# Substitutions in a minibinder against a Devosia DUF2147 protein

The target is a DUF2147 domain-containing protein from an unclassified Devosia.

Target sequence, possibly one domain of the protein: MLKAIAWGLVTMLLSMVPEWAKAEEPALAGRWTSADRSSVIEIAGCADMAGALCATVLADKPAAGEPSLAGKLVGVNFAPIRGGWAGQILTGDGSALPATITLPNITQLDLKVCMMAVFCDEISYYRVGG

Starting minibinder sequence: QEFLSEHERVRRRILPILARIIFRRLRRAARSAGLRGPERYRFEAPNLVSEFDEGDIEEAAGEIDDETLERMVAFVAQ

All structures and effects described here are computed predictions, and none has been verified by measurement.

(1) R40→Y, in a loop of the binder, scores about level with the starting sequence, which remains the parent. The arginine forms salt bridges with target D110 and E122 and hydrogen bonds with D121, E122 and S124, whereas the tyrosine only grazes D121. Two binder backbone hydrogen bonds to target Y125 also disappear. The contacts do not explain why these losses cost so little.

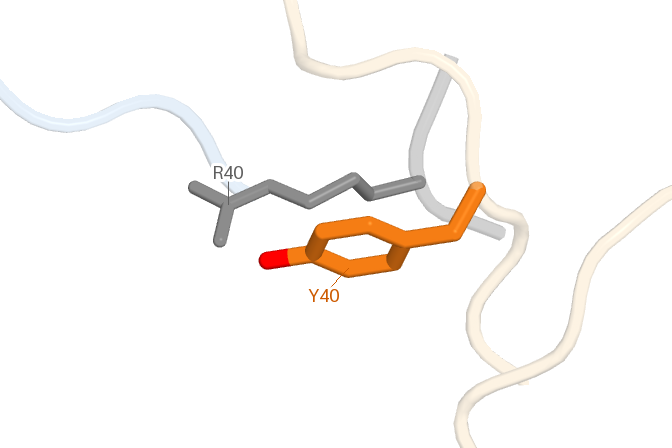
R40→Y, with the old binder overlaid on the new pose, the old side chain gray and the new one orange; target residues, blue in other close-ups, are too distant to be drawn. Throughout, dashed lines are the polar contacts of just the one model drawn; the description keeps to bonds found in a majority of the models.

(2) Y41→K, in the binder's first strand, is favored by the calculation and enters the parent sequence. The tyrosine rests against target D121, while the lysine only brushes C120 and D121. Its binder neighbors R42 and F43 gain packing against target E122 and V118, respectively. A positive charge may suit this acidic stretch better than an aromatic ring, although the lysine forms no salt bridge.

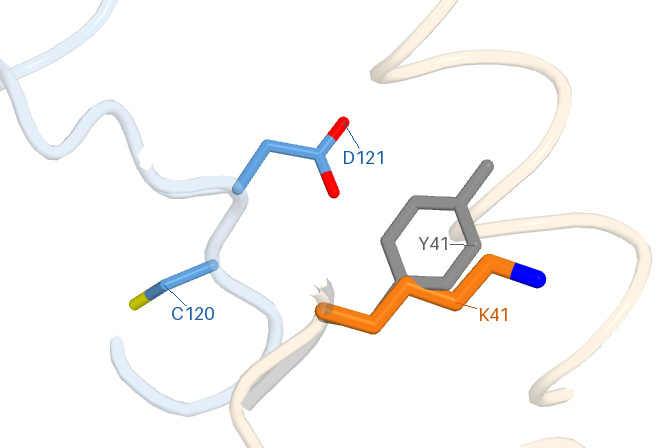
Y41→K beside target C120 and D121.

(3) With L26→F in its first helix, the mutant is expected to be a much weaker binder, and it is set aside. Leucine nestles among target V113, C114, M115, C120 and D121. Phenylalanine keeps these partners and adds L97, but binder R25 loses target M115, and binder R36 loses S39 and Y125. The ring probably overfills a site that leucine already fits.

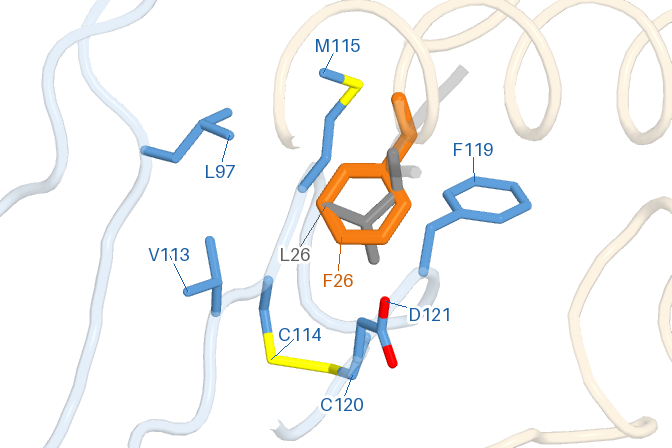
L26→F among target L97, V113, C114, M115, F119, C120 and D121.

(4) T68→L, in the binder's third helix, is expected to enhance affinity and is carried forward. Threonine makes only glancing contact with target M116, and leucine extends this light contact to V118. Both partners are nonpolar, so exchanging a hydroxyl-bearing side chain for a longer hydrocarbon plausibly gives a better match, though the visible change is small.

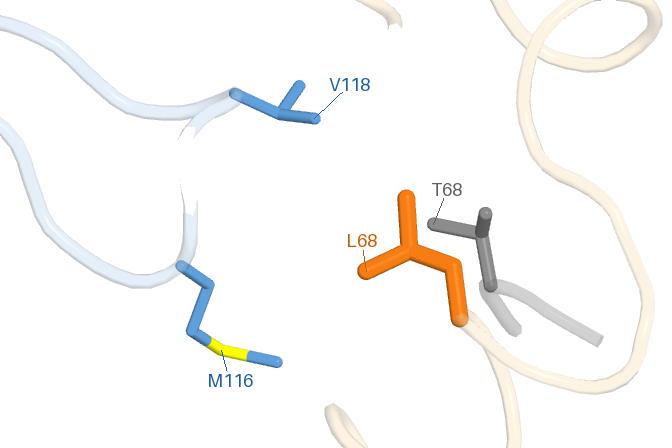
T68→L near target M116 and V118.

(5) M72→Y, one turn along the same helix, scores below the parent sequence and is dropped. Methionine lies against target M116 and F119, and tyrosine reaches V118 as well. The wider contact brings no net benefit, perhaps because the rigid ring or its polar hydroxyl is awkward on this hydrophobic patch.

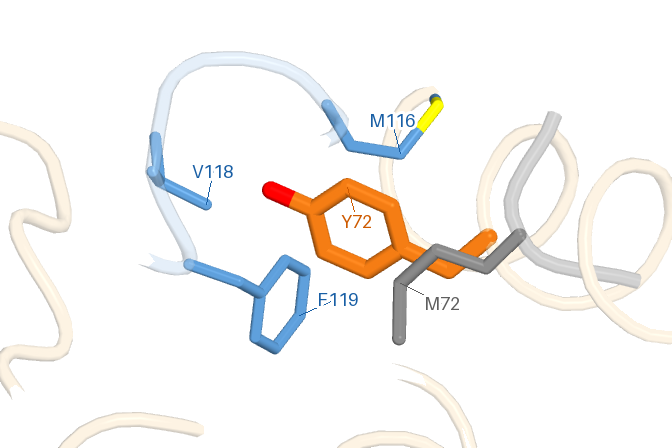
M72→Y with target M116, V118 and F119.

(6) M72→F leaves the predicted affinity about unchanged, so methionine stays. Phenylalanine meets the same target residues as tyrosine, M116, V118 and F119, while binder R42 loses its salt bridge to target E122. Since a ring alone is tolerated, the hydroxyl is the likelier cause of the tyrosine's penalty.

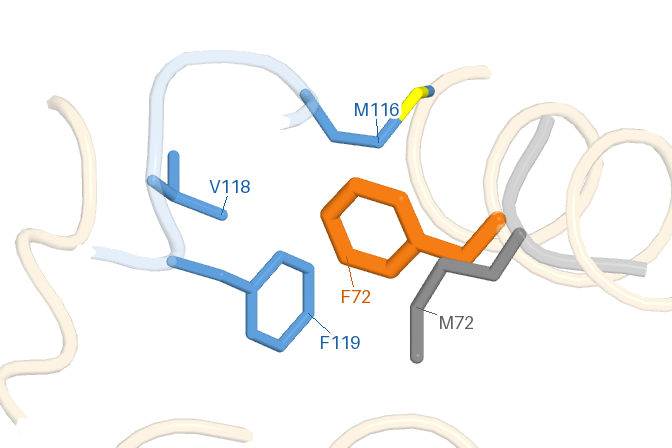
M72→F with target M116, V118 and F119.

(7) The calculation is indifferent to S32→H, near the end of the binder's first helix, and serine is retained. Its hydrogen bond to the backbone of target G92 gives way to faint histidine contacts with L69 and T91. That bond may be worth little, as is common where water can supply an alternative partner.

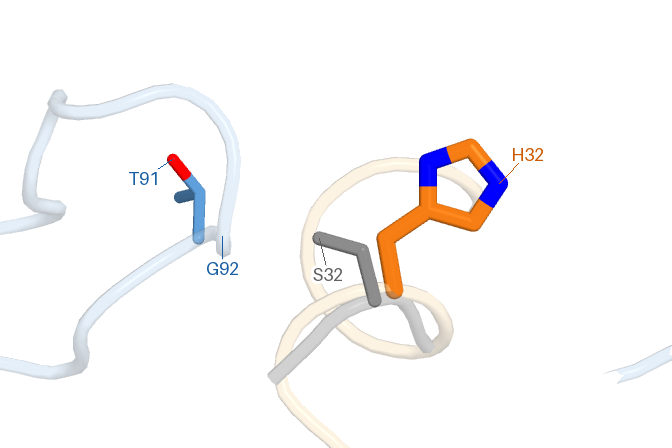
S32→H beside target T91 and G92.

(8) S50→I, in the binder's second strand, scores above the parent sequence and is adopted. Neither residue makes lasting contact with the target, and the loss of the salt bridge from binder R42 to target E122 offers no explanation. Isoleucine is branched at its beta carbon and generally suits strands, so it may act by steadying the binder's own fold.

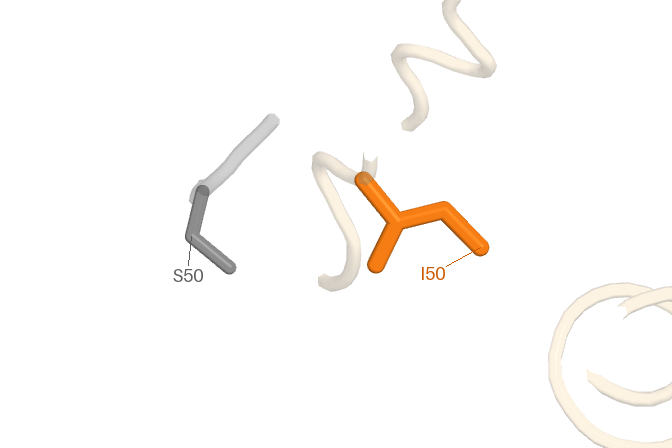
S50→I, with the old binder overlaid on the new pose and no target residue near enough to be drawn.

(9) I17→E and A19→L, made together in the first helix, are expected to give a stronger binder, and both join the parent sequence. Position 17 stays clear of the target before and after. At position 19, alanine scarcely reaches target F119, whereas leucine settles against it. Binder F23 and R42 also gain contact with target C120, and binder R25 with M115. Better burial of F119 is a plausible cause, but the shares of the two substitutions cannot be separated.

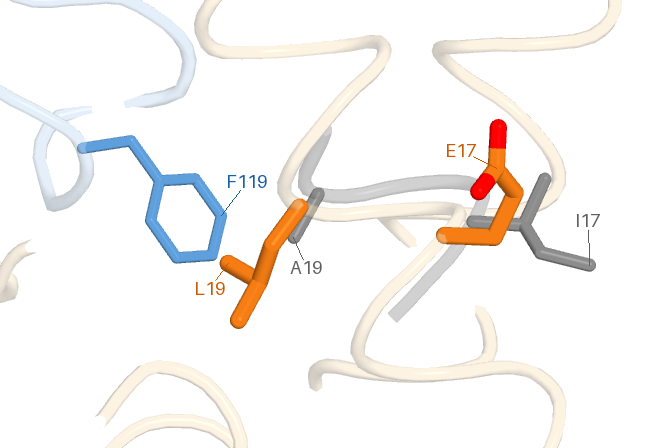
A19→L and I17→E, with target F119.

(10) A29→M, in the binder's first helix, is disfavored by the calculation and is not kept. Alanine lightly touches target T91, L97 and M115, and methionine presses against all three. Meanwhile binder F23, L26 and L68 lose contact with target C120, C114 and V118, respectively. The longer side chain seems to gain local packing at the expense of the fit elsewhere.

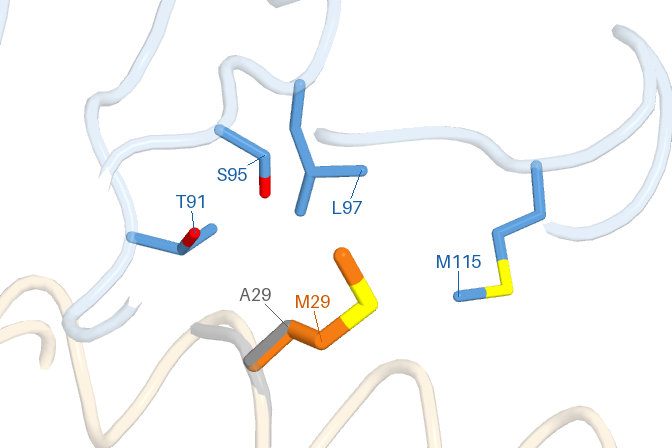
A29→M among target T91, S95, L97 and M115.

(11) L19→Q is expected to reduce affinity sharply, and leucine remains in the binder's first helix. Glutamine is similar in size but ends in a polar amide, and it only skims target F119, which leucine covers. The salt bridge between binder R27 and target D121 is also lost. With alanine likewise making little contact, the position appears to call for both reach and nonpolar character.

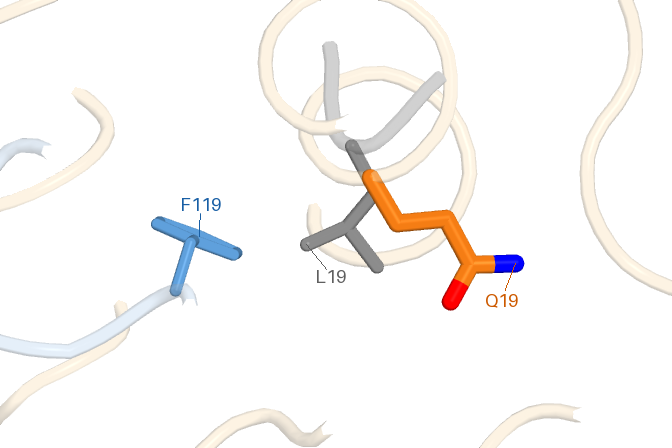
L19→Q beside target F119.

(12) The double mutant L35→Y and R40→K, in the loop after the binder's first helix, scores far below the parent sequence, and neither substitution is retained. Lysine preserves the arginine's contacts with target D121 and E122. Tyrosine keeps the leucine's partners I89 and L111, loses I123, meets V74 and Y125, and hydrogen-bonds to the V74 backbone. The altered contacts suggest that a bulky, polar ring fits this hydrophobic site poorly, but neither substitution is tested alone.

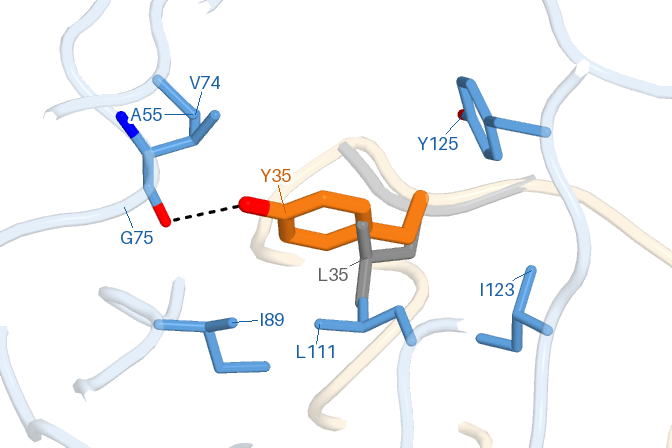
L35→Y among target residues including V74, I89, L111, I123 and Y125.

(13) L26→F, now made in the updated parent sequence, is again strongly disfavored by the calculation and discarded. The ring adds target L97 and F119 to the leucine's contacts, but its helix neighbors suffer: binder F23 loses target C120, R25 loses M115, and R27 loses its salt bridge to D121. A large penalty in two backgrounds supports the idea of a size limit at this position.

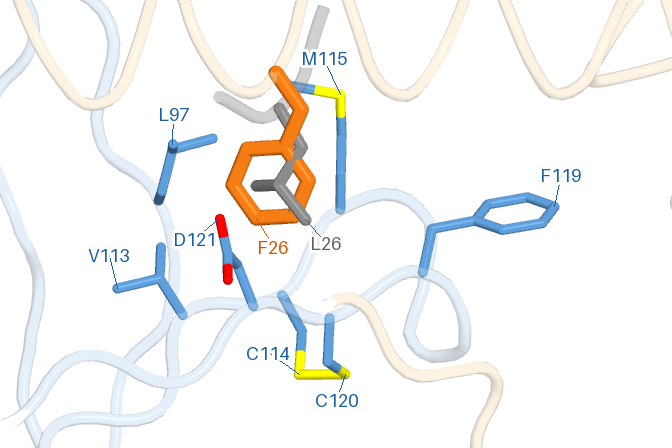
L26→F among target L97, V113, C114, M115, F119, C120 and D121.

(14) The A29→S mutant is expected to be a weaker binder, so the first helix keeps its alanine. Serine makes the same light contacts with target T91, L97 and M115, while binder R27 and R40 lose polar interactions with target D121. A hydroxyl may be costly in these largely nonpolar surroundings, and serine is a poorer helix former. Taken with the methionine result, this suggests a need for a residue both small and nonpolar.

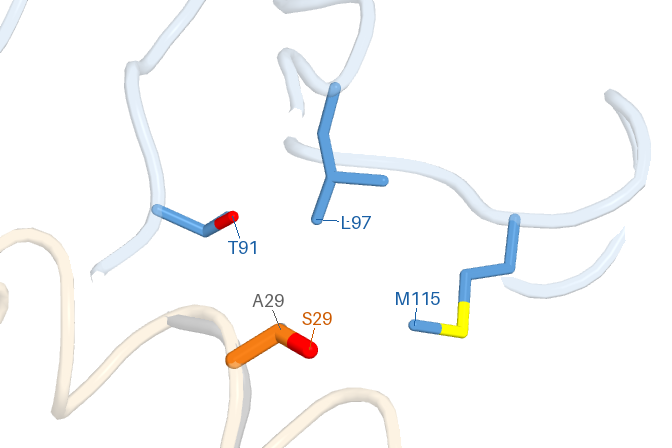
A29→S near target T91, L97 and M115.

(15) E39→V, in the binder loop leading to the first strand, scores below the parent sequence and is left behind. Glutamate sits near the similarly charged target D121, and valine removes that pairing while making contact with D121 and I123. However, binder R25, L26 and R27 lose their respective interactions with target M115, C114 and D121. Any relief of repulsion appears to be outweighed by poorer seating of the first helix.

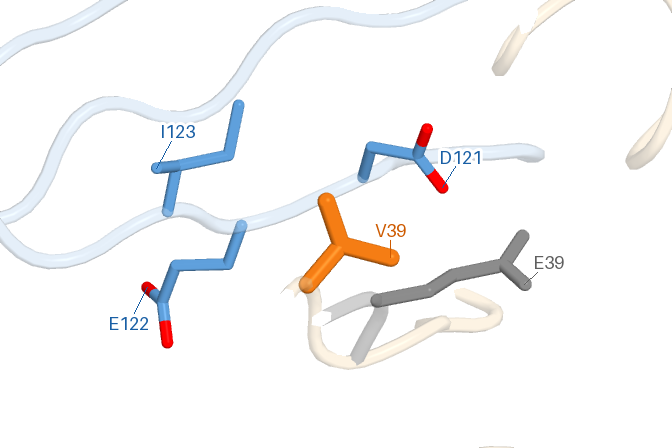
E39→V beside target D121, E122 and I123.

(16) G37→L, in the same loop, is expected to reduce affinity, and glycine stays. Where glycine only approaches target I123, leucine lies against V113, D121 and I123. At the same time binder L26 loses D121 and binder L35 loses I123. The new side chain may compete for surface that is already occupied, or the loop may need the backbone freedom of glycine.

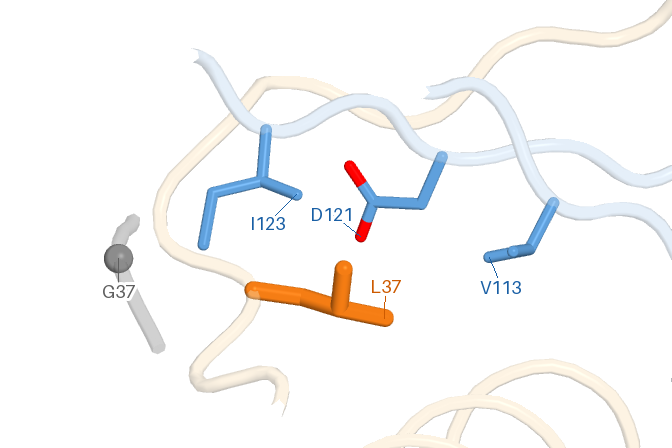
G37→L with target V113, D121 and I123, the old binder overlaid on the new pose.

(17) The calculation strongly disfavors R71→S, in the binder's third helix, and the parent sequence stands. Arginine lies along target M116, which serine can hardly reach, and binder F23 also loses target C120. No salt bridge to the target is involved, so the arginine's value probably lies in a long side chain that covers the methionine, and perhaps also in its greater preference for helices.

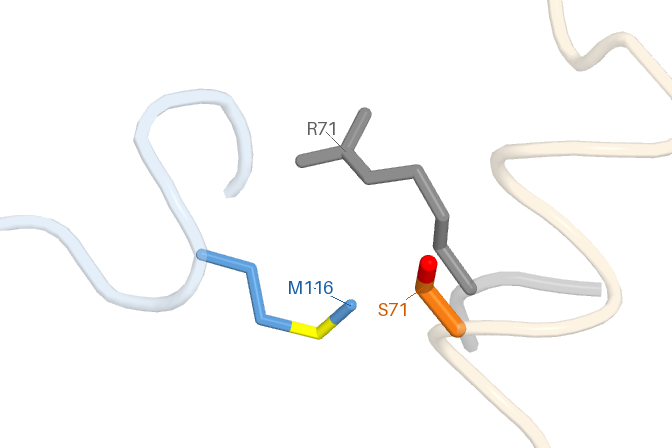
R71→S beside target M116.

(18) F23→Y, in the first helix, is expected to make a far weaker binder and is rejected. Phenylalanine sits against target F119 and C120, whereas tyrosine holds no persistent contact. The disturbance spreads, with binder L19 losing target F119 and binder L26 losing V113 and C114. The two residues differ only by a hydroxyl, which suggests that this site has no room or no polar partner for it.

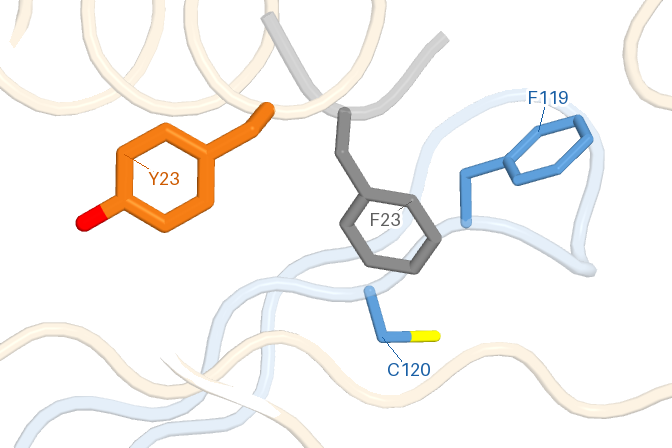
F23→Y with target F119 and C120.

(19) F75→W, in the binder's third helix, scores below the parent sequence and is not taken up. Both rings contact target M115 and M116, but with tryptophan, binder L26 loses target C114, and binder R27 and R40 lose polar interactions with D121. The larger ring finds no new partner and may nudge the rest of the interface out of place.

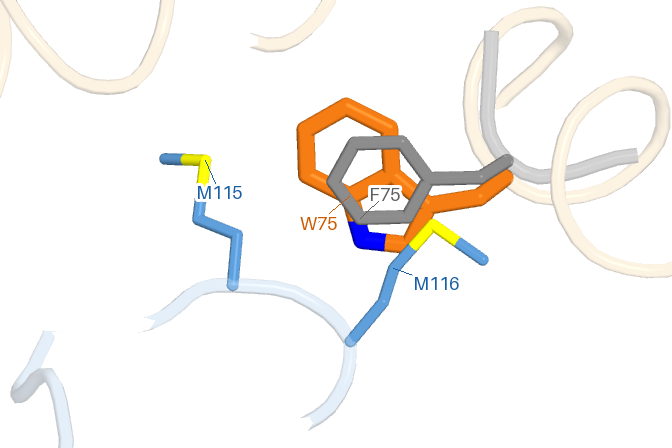
F75→W beside target M115 and M116.

The best design overall is mutant 9, which carries I17→E, A19→L, Y41→K, S50→I and T68→L. It scores far above the starting sequence, and its interface is predicted with confidence.

Final sequence: QEFLSEHERVRRRILPELLRIIFRRLRRAARSAGLRGPERKRFEAPNLVIEFDEGDIEEAAGEIDDELLERMVAFVAQ

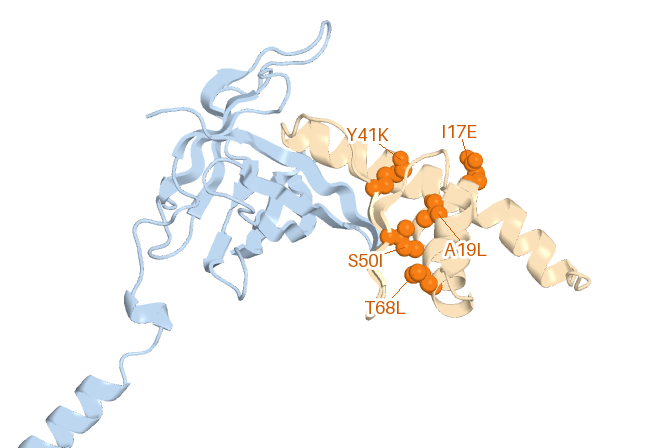
The final complex, with the target pale blue, the binder pale orange and the side chains that differ from the start shown as orange spheres.

The predictions favor a binder that fits nonpolar side chains closely around the target segment from V113 to C120. Target F119 is surrounded by binder L19, I22, F23, F43, I64, L68 and M72. Leucine suits positions 19 and 68, phenylalanine suits 23, and either methionine or phenylalanine serves at 72. Target M115 and M116 are well covered with a long side chain such as arginine at binder position 71 and phenylalanine at 75. Nearby, the calculation prefers leucine at binder position 26 and alanine at 29, while binder L35 occupies a second hydrophobic site formed by target I89, L111 and I123.

The modelled polar contacts include backbone hydrogen bonds from binder R40, R42 and E44 to target E122, C120 and V118, respectively, and salt bridges to target E66, K112, D121 and E122. Lysine is preferred to tyrosine at binder position 41, and isoleucine to serine at position 50, away from the interface. Binder positions 32 and 40 each tolerate a replacement that gives up polar contacts.

The predictions argue against polar groups at binder positions 19, 23, 29 and 72, extra bulk at 26, 29, 37 and 75, valine at 39, and shortening to serine at 71. Several disfavored mutants gain contacts at the substituted residue while losing others along the first helix, so a new contact is best judged by what happens to the whole interface.